Designing a helical minibinder against a Brachyspira sulfurtransferase

The starting design is a 73-residue minibinder that lays two helices against its target, a sulfurtransferase from Brachyspira. None of these binders has been made or assayed; structures and binding effects alike are predictions.

Target sequence: MLKSLNVQEAADLIKSGNDIKLLDVRSKMEVNMTGAIEGSILIDLNDPKAENLVNGLDKSEKYLLYCATGARSEALANYMDRNGFNEIYYLIYAGHSQLAMALAK

Starting binder sequence: MKELVSKTMDILFKIQLKLIKIFSEKVKKILDKKGGFSEEEKEIIKQGYVDDFQNILDKILNKIFHFLRKLAQ

Predicted starting complex, target first:
């Protein structure tokens, strides 16, 4: 299952306690500047090892992907859906800043 | 149509990864030729240029993916 979420839907999913795994699809530099949402796994697409890291993830888990603006998250989410991942959500047209702010409320 | 759109998005994703790698290598080569930078400085400068390039690709892919989603409807 592959589904896009707006900021409020993504925040609600995280708060629901549904054991969602967070993937931060930003570069290491971006994460170093802002931090990641607590518990996030970093997937830096500029890293040549990124594909191996993704394919090593437990494909039966539930994942919520976010990046800076949504494009990288959508691209990676589609890749994961094609590679046997069970349940994938991604934040579209928004990113870390908006999601972190929504979670702080 | 849904499967064709998904395959196209996957191909574009893989092309994006290759373009990032090529661009990163070209920036490094330019910095090596210029001289006067430590390896740490070159890495920081390179990461900045690569992030800027990624932002441009993100904007282009957002428009393309929006169009592809409409075709899948």
């Amino acid at each position: 299952m592959l589904k896009s979420l707006n900021v409020q839907e993504a925040a609600d999913l995280i708060k629901s306690g549904n054991d969602i795994k967070l993937l931060d699809v930003r570069s290491k530099m971006e994460v170093n500047m802002t931090g990641a949402i607590e518990g996030s796994i970093l997937i830096d697409l500029n890293d040549p090892k990124a594909e191996n890291l993704v394919n090593g993830l437990d494909k039966s888990e539930k994942y919520l992907l976010y990046c800076a603006t949504g494009a990288r998250s959508e691209a990676l989410a589609n890749y994961m859906d094609r590679n046997g991942f069970n349940e994938i959500y991604y934040l579209i047209y928004a990113g870390h800043s908006q999601l972190a702010m929504a979670l702080a409320k | 149509m849904k499967e064709l759109v998904s395959k196209t998005m996957d191909i574009l994703f893989k092309i994006q990864l290759k373009l990032i790698k090529i661009f990163s290598e070209k920036v490094k080569k330019i910095l090596d030729k210029k001289g006067g930078f430590s390896e740490e400085e070159k890495e920081i400068i390179k990461q900045g240029y690569v992030d800027d390039f990624q932002n441009i690709l993100d904007k282009i892919l957002n428009k393309i993916f929006h169009f592809l989603r409409k075709l899948a409807q």

The binder's first helix rests Phe13 on target Leu45, Ala75, Leu76 and Tyr79, and makes polar contacts with target Asn78 and Arg82. Its second helix runs from target Ser27 past Ala71 and Arg72 to Glu74 and Tyr93. Every substitution is made in the binder, on the current lead, which at first is the starting design.

Binder Gln47 grazes target Met29, while Asp51 hydrogen-bonds to target Ser27 near the like-charged Glu30. Could Gln47Leu and Asp51Lys give a tighter hold? No, a looser hold is predicted, with no reliable placement of the binder. Lysine looks attractive beside a glutamate, but its length may not suit this spot.

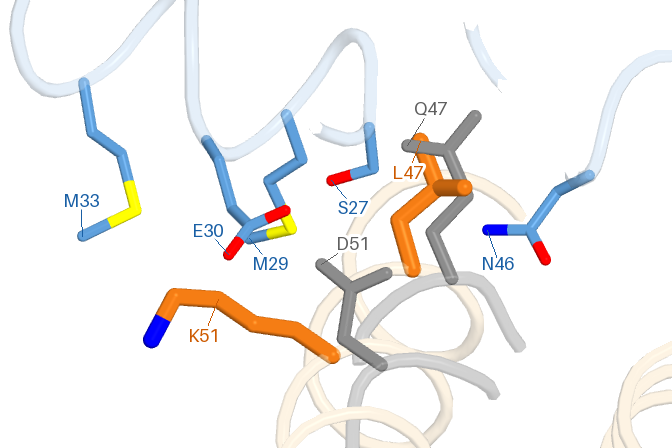
Asp51Lys and Gln47Leu near target Ser27, Met29 and Glu30, with old side chains gray, new ones orange and target residues blue. Dashes in these pictures mark polar contacts in a single prediction; some don't hold up in repeat predictions, and the text doesn't count them.

Binder Lys14 brushes target Tyr79, and Arg69 forms a salt bridge with target Glu74 and a hydrogen bond with target Tyr93. If we make Lys14Met and Arg69Asp, do we lose affinity? Yes, predicted affinity falls, and the pose becomes uncertain. Aspartate probably turns an attraction to target Glu74 into repulsion.

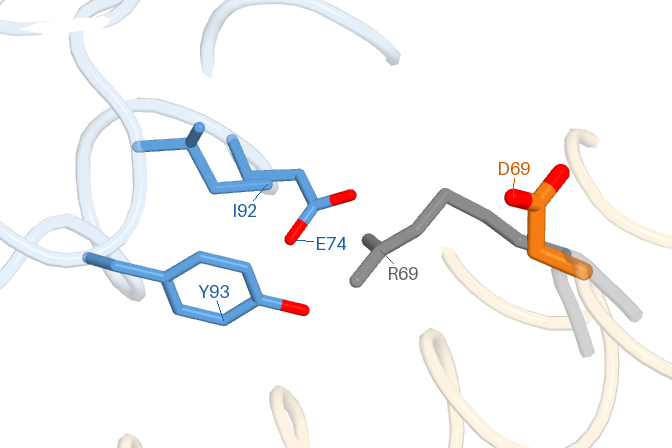
Arg69Asp, overlaid on the earlier pose, with target Glu74, Ile92 and Tyr93.

Binder Glu3 pairs with target Arg82, Ser6 hydrogen-bonds to target Asn78 and Arg82, and Phe13 covers the hydrophobic patch around target Leu76. Would Glu3Asp, Ser6Ile and Phe13Trp be expected to raise or lower binding? Lower it, most likely. No dependable pose emerges, but isoleucine lacks serine's hydroxyl, and tryptophan may crowd the patch.

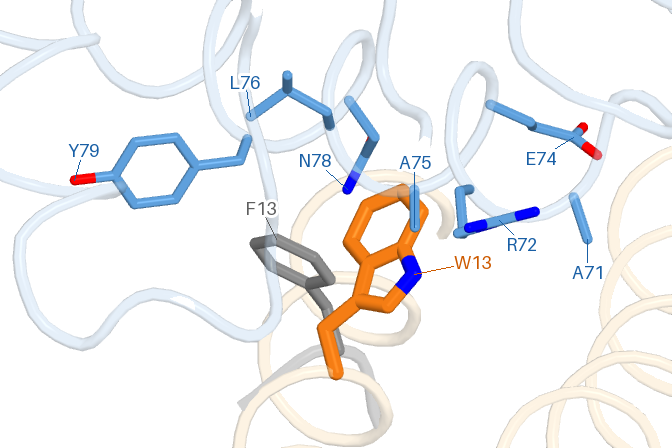
Phe13Trp, overlaid on the earlier pose, with target Ala75, Leu76 and Tyr79.

Binder Lys14 and Gly48 lightly touch target Tyr79 and Met29, respectively, and Asp51 bonds to target Ser27. Is the interaction likely to be reinforced by Lys14Met, Gly48Leu and Asp51Phe? No, it is predicted to be undermined. The new contacts are uncertain, though two bulky side chains may crowd the surface around target Met29.

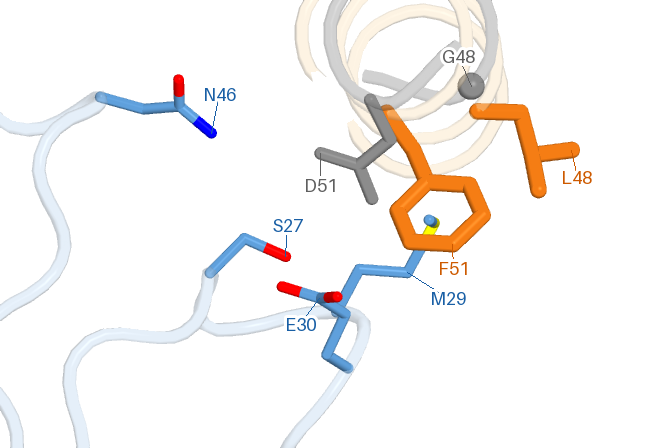
Asp51Phe and Gly48Leu near target Ser27, Met29, Glu30 and Asn46.

Binder Leu4 and Ala72 have no steady partner, unlike Asp51 with its bond to target Ser27. Could Leu4Lys, Asp51Val and Ala72Leu tighten the hold? No, the modelled hold loosens, and the binder finds no clear seat. Branched, nonpolar valine may suit this polar site poorly, although the other substitutions could contribute.

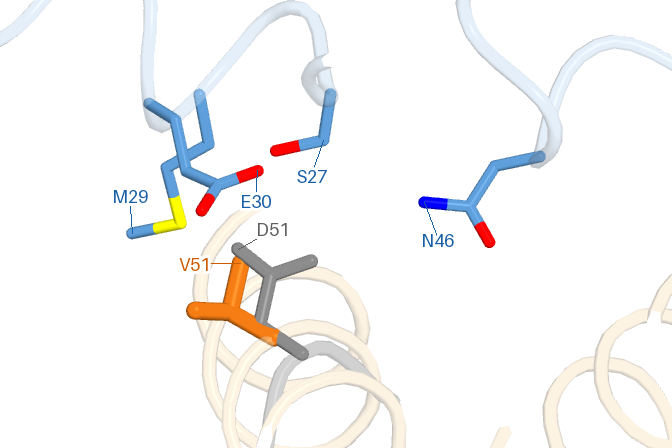
Asp51Val near target Ser27, Met29, Glu30 and Asn46.

Binder Phe13 sits on the hydrophobic patch, and Ile20 leans on target Asn46. Do we lose affinity with Phe13Asn and Ile20Met? No, predicted affinity is about the same, and the starting design stays the current lead. Neither new residue makes steady contact, and the binder sits differently, so this says little about whether the original pose can spare its phenylalanine.

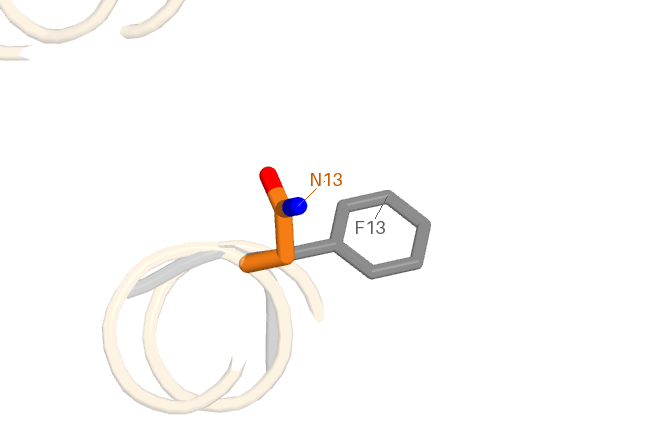
Phe13Asn, with the old binder overlaid on the new pose.

Binder Met9 lies against target Glu74 and Asn78, Val50 skims target Asn46, and Phe65 rests on target Glu74 and Ala75. Should Met9Thr, Val50Thr and Phe65His raise or lower binding? They are expected to lower it. The pose is unresolved, but smaller, more polar residues at 9 and 65 plausibly cover the target helix less well.

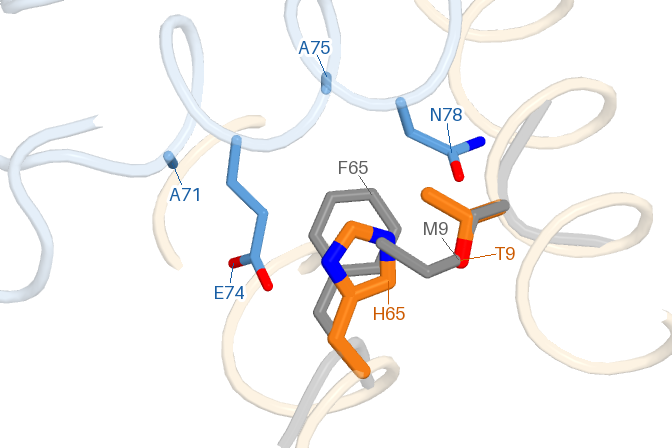
Phe65His and Met9Thr, overlaid on the earlier pose, with target Glu74, Ala75 and Asn78.

Binder Glu3 and Arg69 form salt bridges with target Arg82 and Glu74, respectively. Are Glu3Ser and Arg69Asp likely to reinforce the interaction? No, the prediction is a weaker one, without a trustworthy pose. Giving up both bridges and setting an acid near target Glu74 is a reasonable explanation.

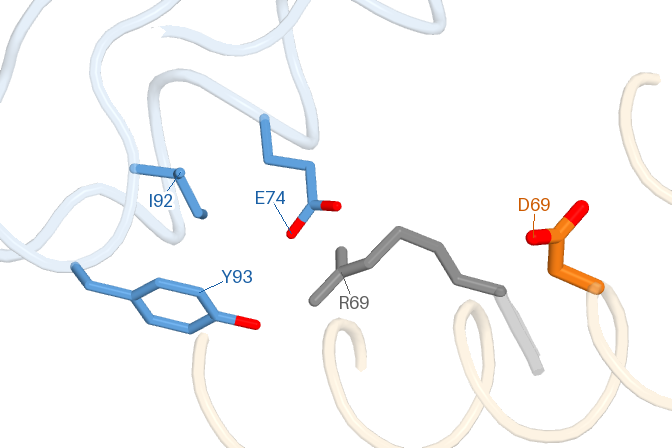
Arg69Asp near target Glu74, Ile92 and Tyr93.

Binder Glu3 and Ser6 engage target Arg82, Ser6 also bonds to target Asn78, and Phe13 covers the patch. Could Glu3His, Ser6Thr and Phe13Val give a tighter hold? No, the computed hold is looser, and the placement is doubtful. Histidine lacks the negative charge for a bridge, and valine may be too short to span the patch.

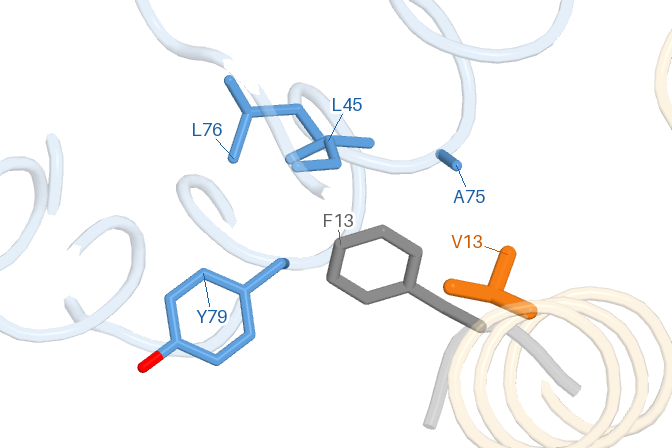
Phe13Val with target Leu45, Ala75, Leu76 and Tyr79.

Binder Met9 lies against target Glu74 and Asn78, Gln47 grazes target Met29, and Asn62 rests on target Ala71. If we make Met9Lys, Gln47Glu and Asn62Leu, do we lose affinity? No, we gain a great deal of predicted affinity, and this design becomes the current lead. Lys9 forms a salt bridge with target Glu74 while still lying against target Asn78. Leu62 and Glu47 keep their predecessors' contacts, and binder Val50 and Asp51 now settle against target Asn46 and Met29, respectively. Lysine offers a long chain like methionine's plus a complementary charge, which may explain the gain, though no design tests it alone.

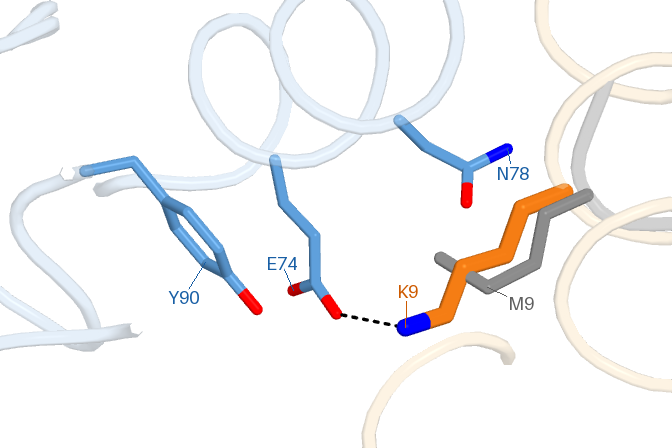
Met9Lys with target Glu74, Asn78 and Tyr90.

In the current lead, Lys7 just reaches target Arg82, while Arg69 bridges to target Glu74, lies on target Ile92 and Tyr93, and hydrogen-bonds to that tyrosine. Would Lys7His and Arg69Thr be expected to raise or lower binding? Lower it sharply, most likely. No pose is convincing, and threonine is probably too short, as well as uncharged, to stand in for arginine.

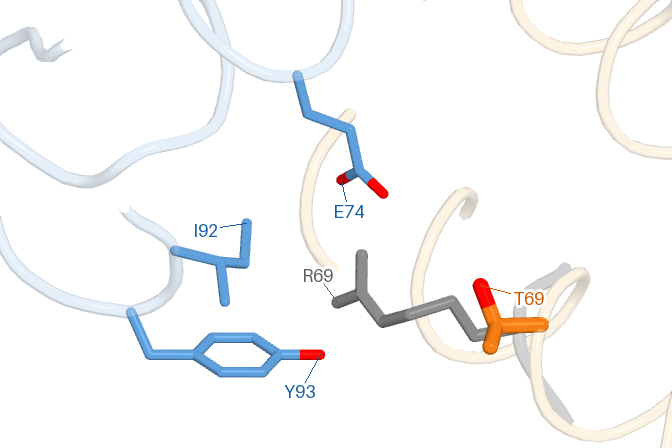
Arg69Thr near target Glu74, Ile92 and Tyr93.

Binder Phe13 covers the patch, Ile20 meets target Asn46, and Arg69 engages target Glu74, Ile92 and Tyr93. Is the interaction likely to be reinforced by Phe13His, Ile20Val and Arg69Pro? No, it is predicted to be badly undermined, leaving the new contacts unknown. Histidine is more polar than phenylalanine, and proline removes a charge and may disrupt the helix.

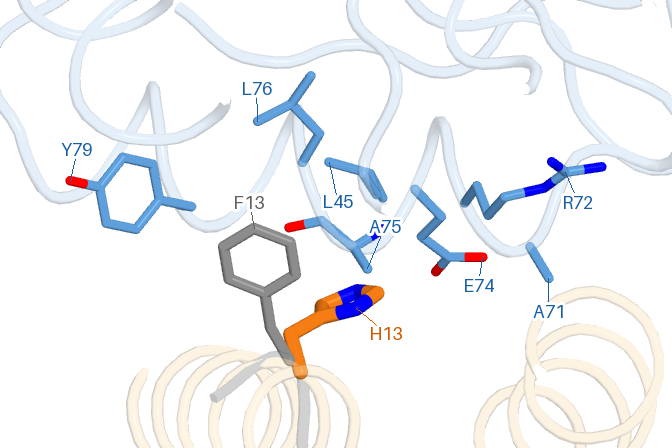
Phe13His, overlaid on the earlier pose, with target Leu45, Ala75, Leu76 and Tyr79.

Binder Asp58 lies against target Ala71 and Arg72, forming a salt bridge with the latter, while Phe13 occupies the patch. Could Phe13Leu and Asp58Ile give a tighter hold? No, a far looser one is predicted, with no settled pose. Leucine stays hydrophobic, so the lost ring, the lost bridge or both may be responsible.

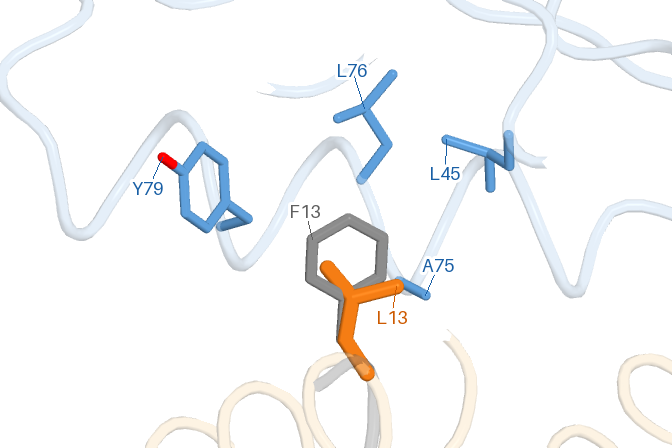
Phe13Leu, overlaid on the earlier pose, with target Leu45, Ala75, Leu76 and Tyr79.

Binder Asp51 now hydrogen-bonds to target Ser27 and Asn46 and touches target Met29, still near target Glu30; Leu62 rests on target Ala71. If we make Asp51Gly and Leu62Asp, do we lose affinity? No, predicted affinity is roughly kept, though the pair is not carried forward. Gly51 has no steady contact, and Asp62 only brushes target Thr69, Gly70 and Ala71. Neither old side chain seems essential, which points toward Lys9 for the earlier gain. Glycine may trade hydrogen bonds for relief from charge repulsion, without adding bulk.

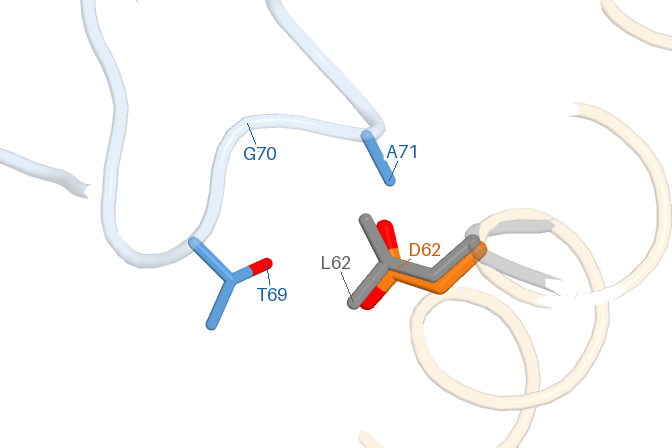
Leu62Asp beside target Thr69, Gly70 and Ala71.

Binder Ser6 bonds to target Asn78 and Arg82, Ile44 skims target Met29, and Arg69 engages target Glu74, Ile92 and Tyr93. Should Ser6Gln, Ile44Phe and Arg69Tyr raise or lower binding? They are expected to lower it greatly. The binder cannot be placed reliably, but tyrosine cannot replace the salt bridge, and glutamine may be too long for serine's site.

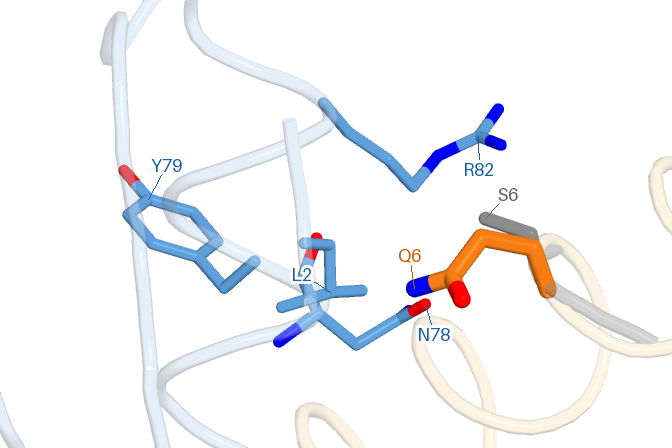
Ser6Gln, overlaid on the earlier pose, with target Asn78, Tyr79 and Arg82.

Binder Thr8 has no steady partner, and Ile44 skims target Met29. Are Thr8Ile and Ile44Lys likely to reinforce the interaction? Yes, it is predicted to strengthen, and this design becomes the current lead. Neither new residue touches the target steadily, so the contacts do not explain the gain.

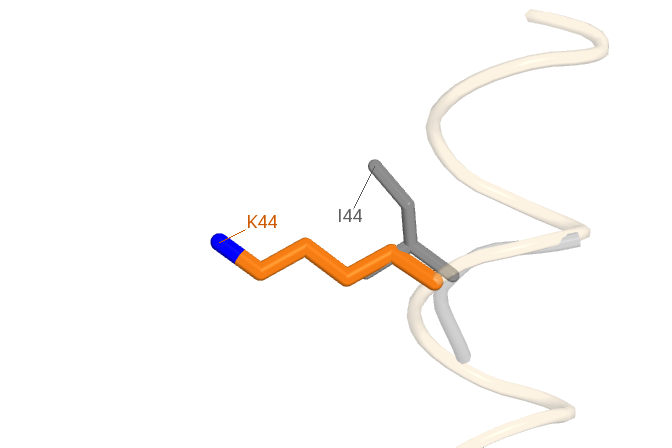
Ile44Lys, with no target residue close enough to be drawn.

Binder Phe13 covers the patch, Glu47 grazes target Met29, and Leu62 rests on target Ala71. Could Phe13Ser, Glu47Asp and Leu62Phe tighten the hold? No, the computed hold is far looser, with no clear pose. Serine would probably leave the patch uncovered, and phenylalanine may be too large beside target Ala71.

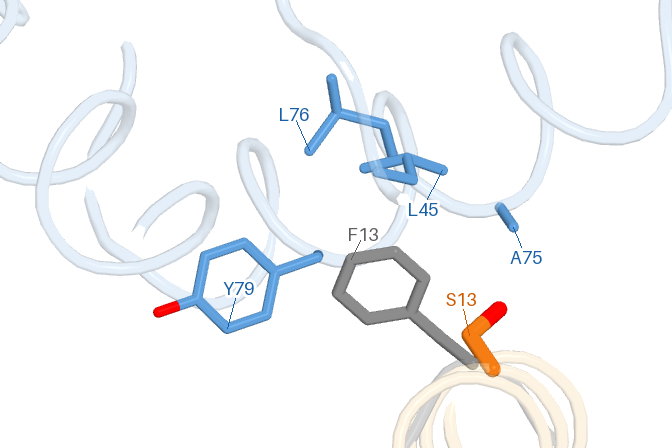
Phe13Ser, overlaid on the earlier pose, with target Leu45, Ala75, Leu76 and Tyr79.

The best design carries Thr8Ile, Met9Lys, Ile44Lys, Gln47Glu and Asn62Leu. Its interface is modelled with confidence, and it is predicted to bind far better than the start.

Final binder sequence: MKELVSKIKDILFKIQLKLIKIFSEKVKKILDKKGGFSEEEKEKIKEGYVDDFQNILDKILLKIFHFLRKLAQ

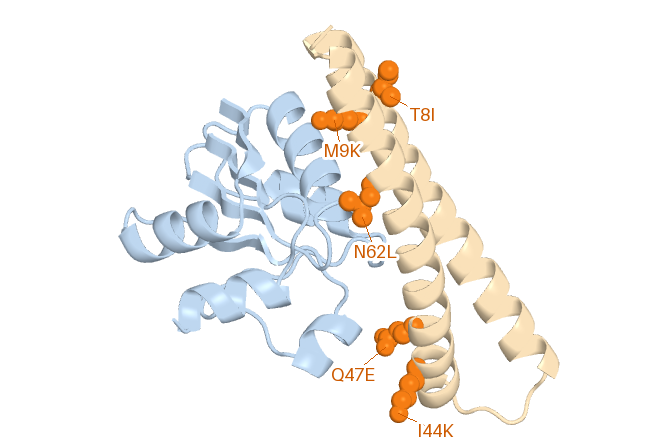
The final complex, with the target pale blue, the binder pale orange and the substituted side chains as orange spheres.

The predictions favor a hydrophobic contact surrounded by matched charges. On the binder, that means phenylalanine at 13 over target Leu45, Ala75, Leu76 and Tyr79, and long positive side chains at 9 and 69 for target Glu74. The best design also has acids at 3 and 10 for target Arg82 and at 58 for target Arg72, a small hydrogen-bonding serine at 6, and phenylalanine at 65 against the target helix.

The predictions disfavor replacing Arg69, removing the acids at 3 or 58, and putting long or hydrophobic residues at 51, although glycine there is tolerated alongside aspartate at 62. Replacing Phe13 breaks even only in a design that sits differently. Because the substitutions come in groups, each preference is an inference, firmest for the repeatedly varied Phe13 and Arg69.